The starting design is an antibody Fv set against MsrA, a peptide methionine sulfoxide reductase from Salinisphaera.

Target: MAVATFAMGCFWKPEMIFRRLGGVEDTAVGYAGGHVPNPTYAQVCAGDTGHAEVVQIRFDPERIAYTDLLDVFWQHHDPTTRDRQGWDIGRQYRSAIFTHDDTQLAEARASLDARQAELNKPVVTDIEPLEAFYRAEDYHQRYLEKTGTVCF

Starting design: VH: EVQLVESGGGLVQPGGSLRLSCAASGFDIGSAHMNWVRQAPGKGLEWVSYIRAFSSYTYYADSVKGRFTISRDNAKNSLYLQMNSLRAEDTAVYYCARETHVYSGLNISFVLYYWGQGTLVTVSS VL: DIVMTQSPLSLPVTPGEPASISCRSSQSLLDSNGDNLLDWYLQKPGQSPQLLIYLASLRVSGVPDRFSGSGSGTDFTLKISRVEAEDVGVYYCMQSLDPYTFGQGTRLEIK

Computed backbone of the complex, before any changes:
Amino acid sequence: MAVATFAMGCFWKPEMIFRRLGGVEDTAVGYAGGHVPNPTYAQVCAGDTGHAEVVQIRFDPERIAYTDLLDVFWQHHDPTTRDRQGWDIGRQYRSAIFTHDDTQLAEARASLDARQAELNKPVVTDIEPLEAFYRAEDYHQRYLEKTGTVCF
Amino acid sequence: EVQLVESGGGLVQPGGSLRLSCAASGFDIGSAHMNWVRQAPGKGLEWVSYIRAFSSYTYYADSVKGRFTISRDNAKNSLYLQMNSLRAEDTAVYYCARETHVYSGLNISFVLYYWGQGTLVTVSS
Amino acid sequence: DIVMTQSPLSLPVTPGEPASISCRSSQSLLDSNGDNLLDWYLQKPGQSPQLLIYLASLRVSGVPDRFSGSGSGTDFTLKISRVEAEDVGVYYCMQSLDPYTFGQGTRLEIK
Repeated sequence: MAVATFAMGCFWKPEMIFRRLGGVEDTAVGYAGGHVPNPTYAQVCAGDTGHAEVVQIRFDPERIAYTDLLDVFWQHHDPTTRDRQGWDIGRQYRSAIFTHDDTQLAEARASLDARQAELNKPVVTDIEPLEAFYRAEDYHQRYLEKTGTVCF
Repeated sequence: EVQLVESGGGLVQPGGSLRLSCAASGFDIGSAHMNWVRQAPGKGLEWVSYIRAFSSYTYYADSVKGRFTISRDNAKNSLYLQMNSLRAEDTAVYYCARETHVYSGLNISFVLYYWGQGTLVTVSS
Repeated sequence: DIVMTQSPLSLPVTPGEPASISCRSSQSLLDSNGDNLLDWYLQKPGQSPQLLIYLASLRVSGVPDRFSGSGSGTDFTLKISRVEAEDVGVYYCMQSLDPYTFGQGTRLEIK
């Protein structure tokens, strides 16, 4: 069992996306990359904690590779908009990869180079070691799964 | 079942104020993205304002920015639109709308699926 | 703001005949996932709008298969293969890429 942590804008969509992949065993949404310990959603939304909204993914590396998760990461957000995702503006919505080991760091950097070659705008994704992950409030966990109507 | 019922419309003079209400049932209003959309008589639909789920983040169309305020009261399960400095061009039926998510494969989008029946605001001297 | 332009604005049709409504956006509605953030609504006389088509081409559950959406980027079309009396109303396209902008509406009428 391995773990990956990604920031790609509001964490609701990413959690639902990754949970639908075979080989993903569990997910949690939360905050990472900032300086305020144990932040609340209100503190992060106020914009001075330095945290990004993240999805943390527990996966079986025999069923899905970290590089497969990176492909999904790059395909499901805009990595060229600094401190925003669409009309969600703020550092909490930045593109980032928080790595759990040196292998992930190497693979993430290679994937960024590959993604950059496909784009005419600079990729602004931060790649850095994960220091602390703070789980978000329980009402944020699996929000889309718990609240939405699924259309065909 | 999700229901939205608007109220508080009426006749008001230019420069006046009016507060619209939208009573929600079948879901917690604090847990969904909520919108106001208006339609002037004989005209098309115009998005007015949005409030984010679990948050006080709000967004406004340029035509109403600085004059209208969207809010909600989770204890009353109600959405509000405070309208100040009203103008003749604000005359419309005002709809309350709740977003839901839709998806295709791994792609997820939000749509305005649940609508109230609307309340008429007339701004006239 | 993304400007949405519909044509025609008025569409009289004979029952049983096809109808086609065009919607054009001032910029591409493709999101980073490659989906077109374009929805179609019908407002029947005296009613609130109702969603028919989302993501340019997907029908909401319960919408008849005579309705179909197509297009990509900036140019979109709603087609009704055989218009029925219950299809009367105003059709709106709406972009959801950058808040929300509706087209002007197309009034479909039986002639």

Binder residues are marked heavy or light and numbered sequentially along each chain. Heavy CDR2 meets the target's W12, W87, D88 and nearby tyrosines, while heavy CDR3 lies along its helical residues K13, M16, R20 and L144. The light chain reaches target H76, D78 and W87. All structures and effects here are computed, and none has been confirmed by experiment.

## Variant 1: heavy 54, light 99

The complex with the heavy F54Y + light P99L variant is predicted to hold together more tightly than the starting one. Heavy Y54 keeps phenylalanine's partners, target W12, Y41, Y139, H140 and Y143, and light L99 still rests against target W87. Nearby, heavy R52 gains a hydrogen bond to target Y41. Neither edit can be credited alone, and both carry forward.

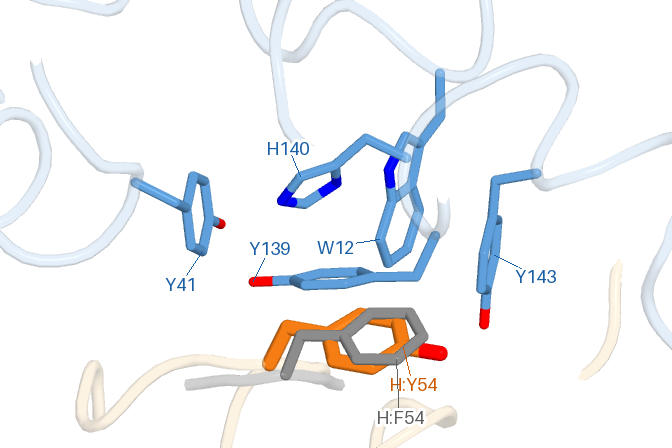
Heavy F54Y among target W12, Y41, Y139, H140 and Y143, with the old side chain gray, the new one orange and the target blue. Here and below, any dashes link polar atoms that lie close in one sampled model; only those that persist from model to model count as bonds in the text.

## Variant 2: heavy 50, 52, 59, light 100

Following heavy Y50V + heavy R52Y + heavy Y59M + light Y100M, the modelled complex is far less stable. The three tyrosines had lain against target W87, while heavy R52 formed a salt bridge with target D88 and hydrogen bonds to Y41 and Y93. The variant cannot be placed reliably, so its contacts are unknown. Losing the rings and the charge together probably removes an anchor.

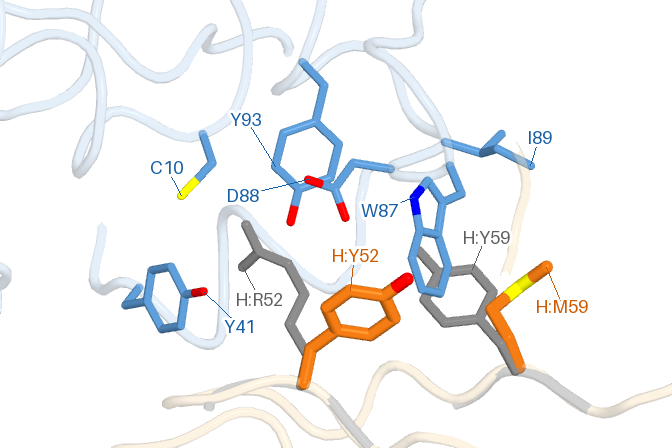
Heavy R52Y and Y59M, overlaid on the earlier pose, near target Y41, W87, D88 and Y93.

## Variant 3: light 33

On this prediction, light N33E would make binding stronger. Asparagine hydrogen-bonded to the backbone of target H76. Glutamate also bonds to that histidine and adds a salt bridge with target K13. Pairing with the lysine's positive charge is the likely benefit, and the edit stays.

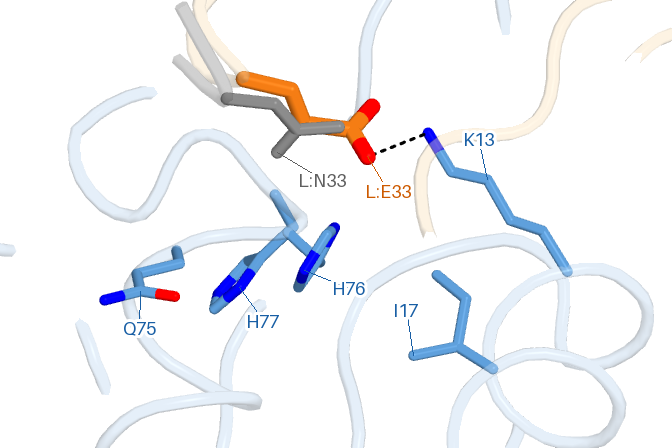
Light N33E beside target K13 and H76.

## Variant 4: heavy 100, 108

Heavy T100W + heavy I108M appears to impair predicted binding. Tryptophan leans on target T149, which threonine only brushed, but neighboring heavy H101 loses its hold there. Methionine keeps target K13 and M16 while giving up isoleucine's contact with L144 and backbone hydrogen bond to K13. Either edit could be unsettling the loop.

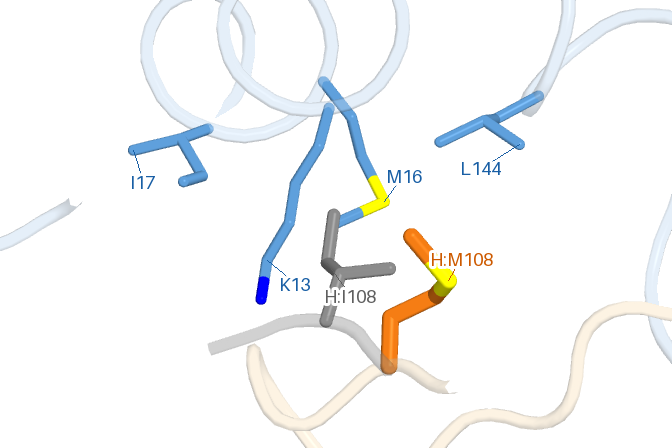
Heavy I108M near target K13, M16, I17 and L144.

## Variant 5: heavy 109

The heavy S109H variant, set against the running best, is a stronger predicted binder. Serine had no lasting contact with the target, and histidine only grazes target K13, so the contacts do not explain the gain. The edit carries forward.

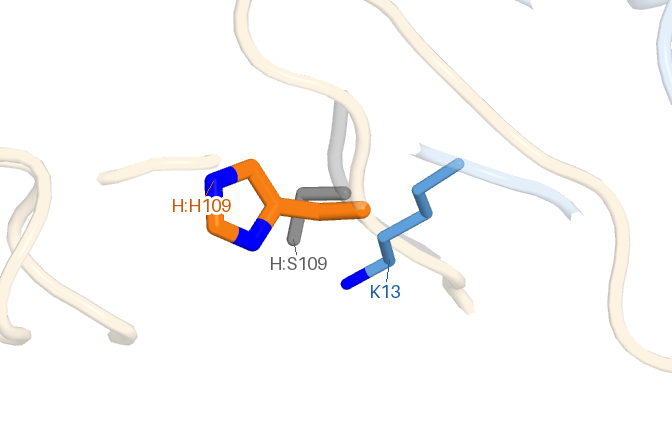
Heavy S109H near target K13.

## Variant 6: heavy 32

The heavy A32Y variant is predicted to bind about as tightly as the running best. Alanine skimmed target Y143, whereas tyrosine reaches T147. There is evidently room for a ring in CDR1, but little reward, and the edit is set aside.

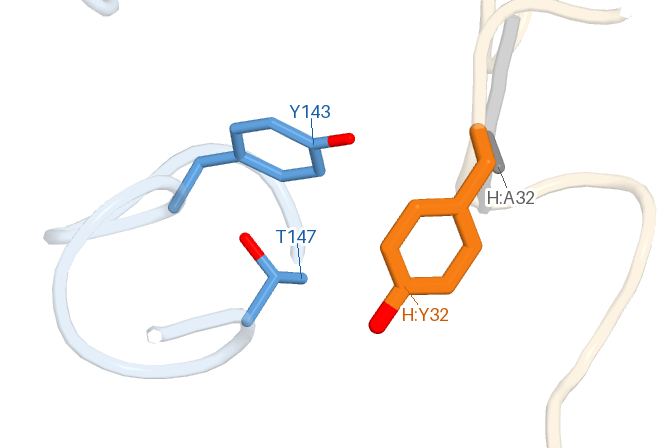
Heavy A32Y with target Y143 and T147.

## Variant 7: heavy 102

Following heavy V102Y, the computed complex is much less stable. Valine nestled against target C151, but tyrosine finds no consistent partner, and heavy I108 loses its backbone hydrogen bond to target K13. The ring may be too large for this spot, shifting CDR3.

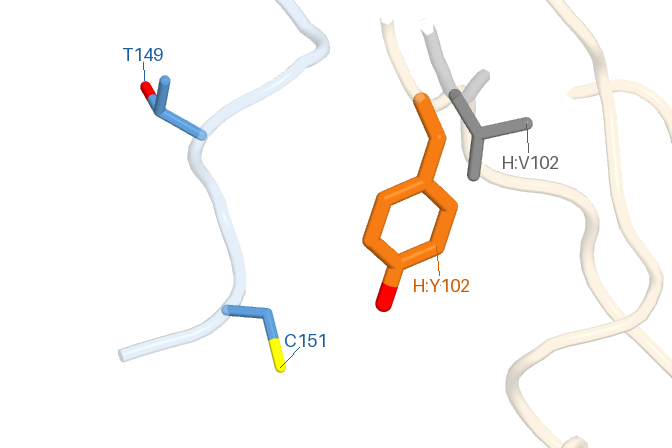
Heavy V102Y near target T149 and C151.

## Variant 8: heavy 103

On this prediction, heavy Y103S would leave binding essentially unchanged. Tyrosine lay against target M16 and R20, while serine hydrogen-bonds to R20. The ring seems dispensable, but with no gain the running best keeps it.

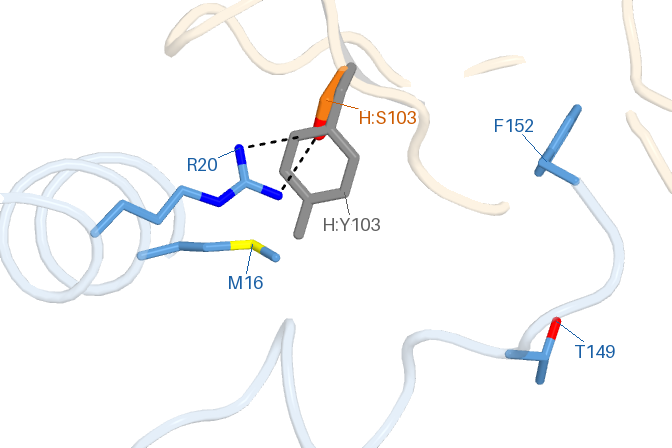
Heavy Y103S beside target M16 and R20.

## Variant 9: heavy 31, 108

Heavy S31E + heavy I108V appears to have little effect on predicted binding. Position 31 bonds to target Y143 through its backbone, which glutamate does as serine did. The shorter valine retains target K13 and L144 but loses M16, I17 and the backbone bond to K13. A new bond from heavy H101 to the target's L144 backbone may compensate. Neither edit is kept.

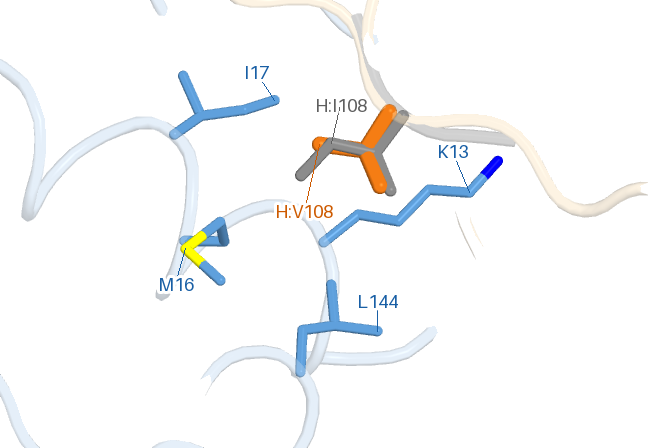
Heavy I108V with target K13, M16, I17 and L144.

## Variant 10: heavy 54

The heavy Y54S variant, compared with the running best, is a weaker predicted binder. Serine still touches target W12 and Y139 but not Y143, and heavy H33 also slips off W12. This aromatic cluster seems to need a ring to fill it.

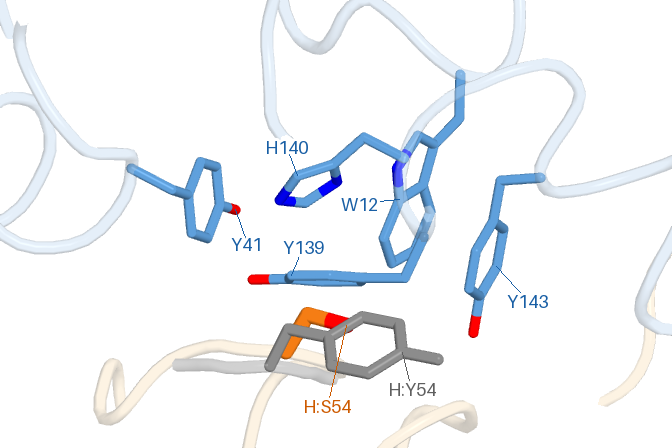
Heavy Y54S among target W12, Y41, Y139, H140 and Y143.

## Variant 11: heavy 108, 114

The heavy I108V + heavy Y114P variant is predicted to bind less tightly than the running best. Valine again keeps only target K13 and L144, and neither residue at heavy 114 engages the target consistently. Since valine was tolerated in variant 9, suspicion falls on proline, which may constrain the base of CDR3, though it is never tested alone.

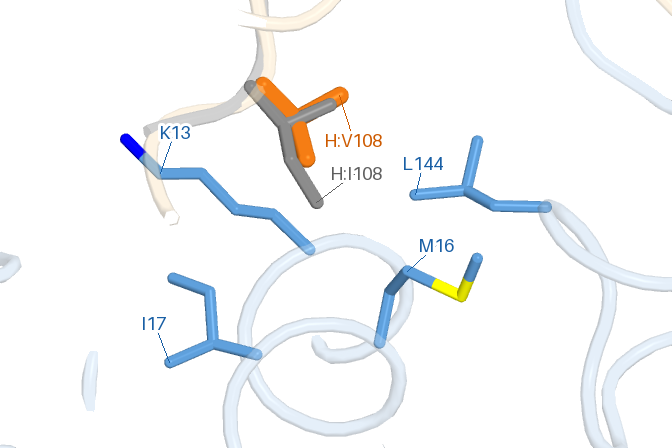
Heavy I108V near target K13, M16, I17 and L144.

## Variant 12: heavy 32, 54, 108, light 97

Following heavy A32Y + heavy Y54F + heavy I108V + light L97E, the modelled complex is more stable. Heavy Y32 reaches target T147, and heavy F54 adds target Y41 and H140 to the partners tyrosine had in the running best. Heavy V108 sits against target K13 and L144, with heavy H101 again bonding to the L144 backbone. Light E97 only grazes target W87, losing leucine's backbone bond. The gain cannot be assigned to one edit, and all four carry forward.

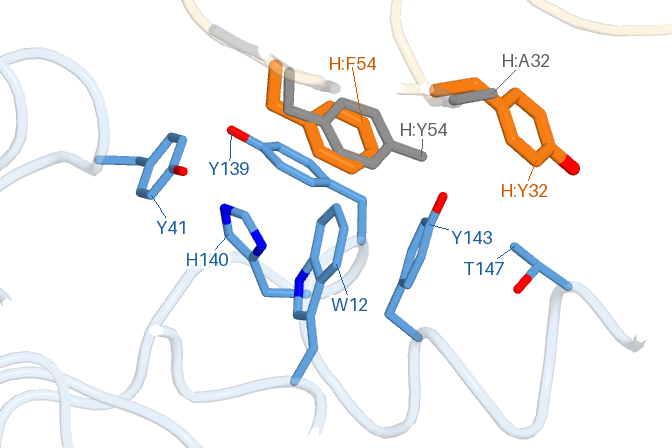
Heavy Y54F and A32Y with target W12, Y41, Y139, H140, Y143 and T147.

## Variant 13: heavy 32, 57, 103, light 99

On this prediction, heavy Y32A + heavy Y57I + heavy Y103F + light L99P would make binding weaker. Heavy A32 lets go of target T147. Heavy I57 touches target C45 but lacks a hydroxyl to repeat tyrosine's bond to the I89 backbone. Heavy F103 extends from target M16 to R20 and T149, and light P99 stays against target W87. The lost hydrogen bond is one possible cause, but broader contact at 103 does not rescue the set.

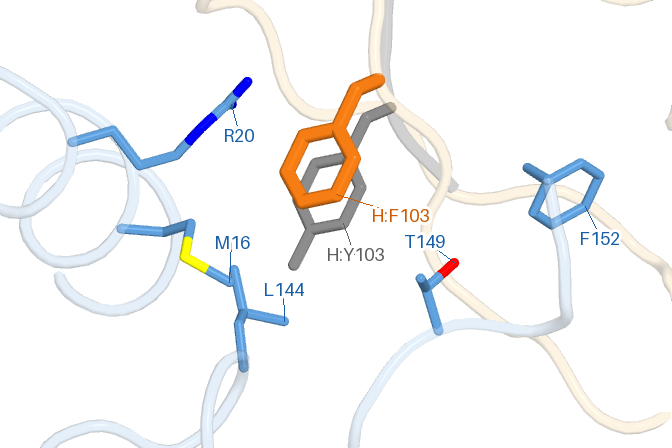
Heavy Y103F near target M16, R20 and T149.

## Variant 14: heavy 32, 110

Heavy Y32Q + heavy F110L appears to impair predicted binding severely. Glutamine trades target T147 for a hydrogen bond to Y143. Phenylalanine spanned target W12 and L144, whereas leucine holds neither, and heavy H33 also loses W12. Because alanine and tyrosine performed alike at 32, the missing ring at 110 is the likelier cause, although it is not isolated.

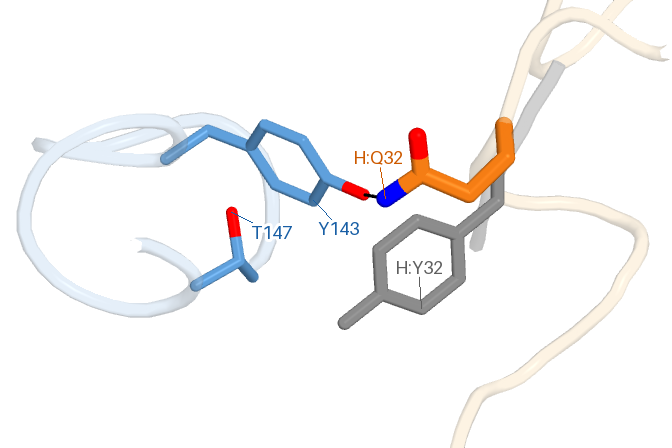
Heavy Y32Q beside target Y143 and T147.

## Variant 15: heavy 103

The heavy Y103M variant is a roughly equivalent predicted binder to the running best. Methionine meets target M16 just as tyrosine does. As with serine, this suggests a permissive position, and the edit is not kept.

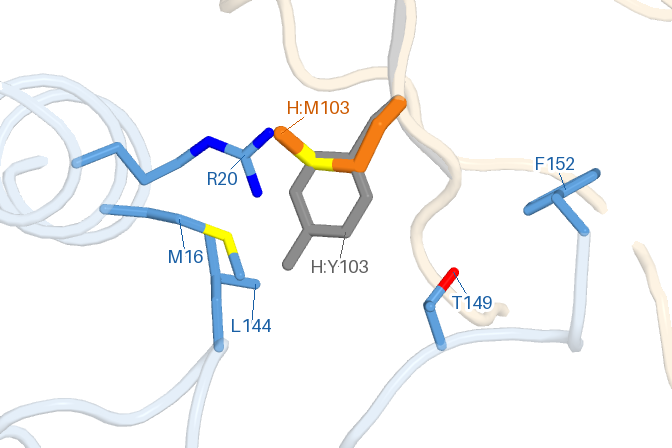
Heavy Y103M near target M16 and R20.

## The final design

The best design overall is variant 12, with a confidently modelled interface and far stronger predicted binding than the start. It carries heavy A32Y + I108V + S109H and light N33E + L97E + P99L, with heavy 54 back at phenylalanine.

Final design: VH: EVQLVESGGGLVQPGGSLRLSCAASGFDIGSYHMNWVRQAPGKGLEWVSYIRAFSSYTYYADSVKGRFTISRDNAKNSLYLQMNSLRAEDTAVYYCARETHVYSGLNVHFVLYYWGQGTLVTVSS VL: DIVMTQSPLSLPVTPGEPASISCRSSQSLLDSEGDNLLDWYLQKPGQSPQLLIYLASLRVSGVPDRFSGSGSGTDFTLKISRVEAEDVGVYYCMQSEDLYTFGQGTRLEIK

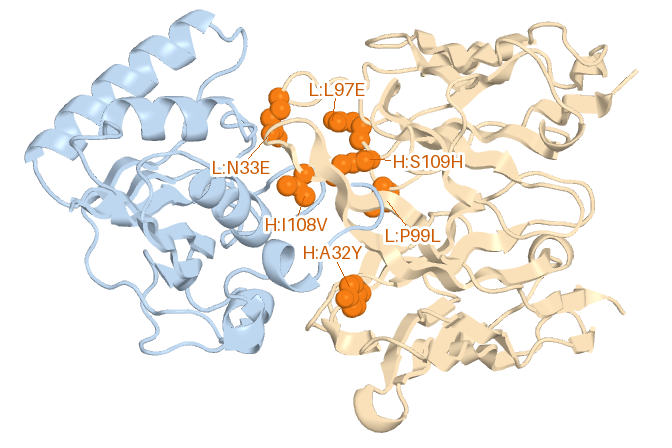
The whole final complex, with the target pale blue, the binder pale orange and side chains that differ from the start as orange spheres.

## What this target wants

The predictions favor an aromatic ring at heavy 54, among target W12, Y139 and Y143, and probably another at heavy 110, between W12 and L144. They favor an acid at light 33 to meet target K13, and a compact hydrophobic side chain at heavy 102 against C151. Histidine is preferred to serine at heavy 109, for unclear reasons. Heavy R52, paired with target D88, and the tyrosines around W87 at heavy 50, heavy 59 and light 100 appear important as a group.

Heavy 103 accepts varied side chains, and heavy 108 accommodates isoleucine or valine. The predictions argue against serine at heavy 54, tyrosine at heavy 102 and dismantling the group around target W87 and D88. Less certainly, since each was tried only alongside other edits, they disfavor tryptophan at 100, methionine at 108, leucine at 110, proline at 114 and isoleucine at 57 in the heavy chain.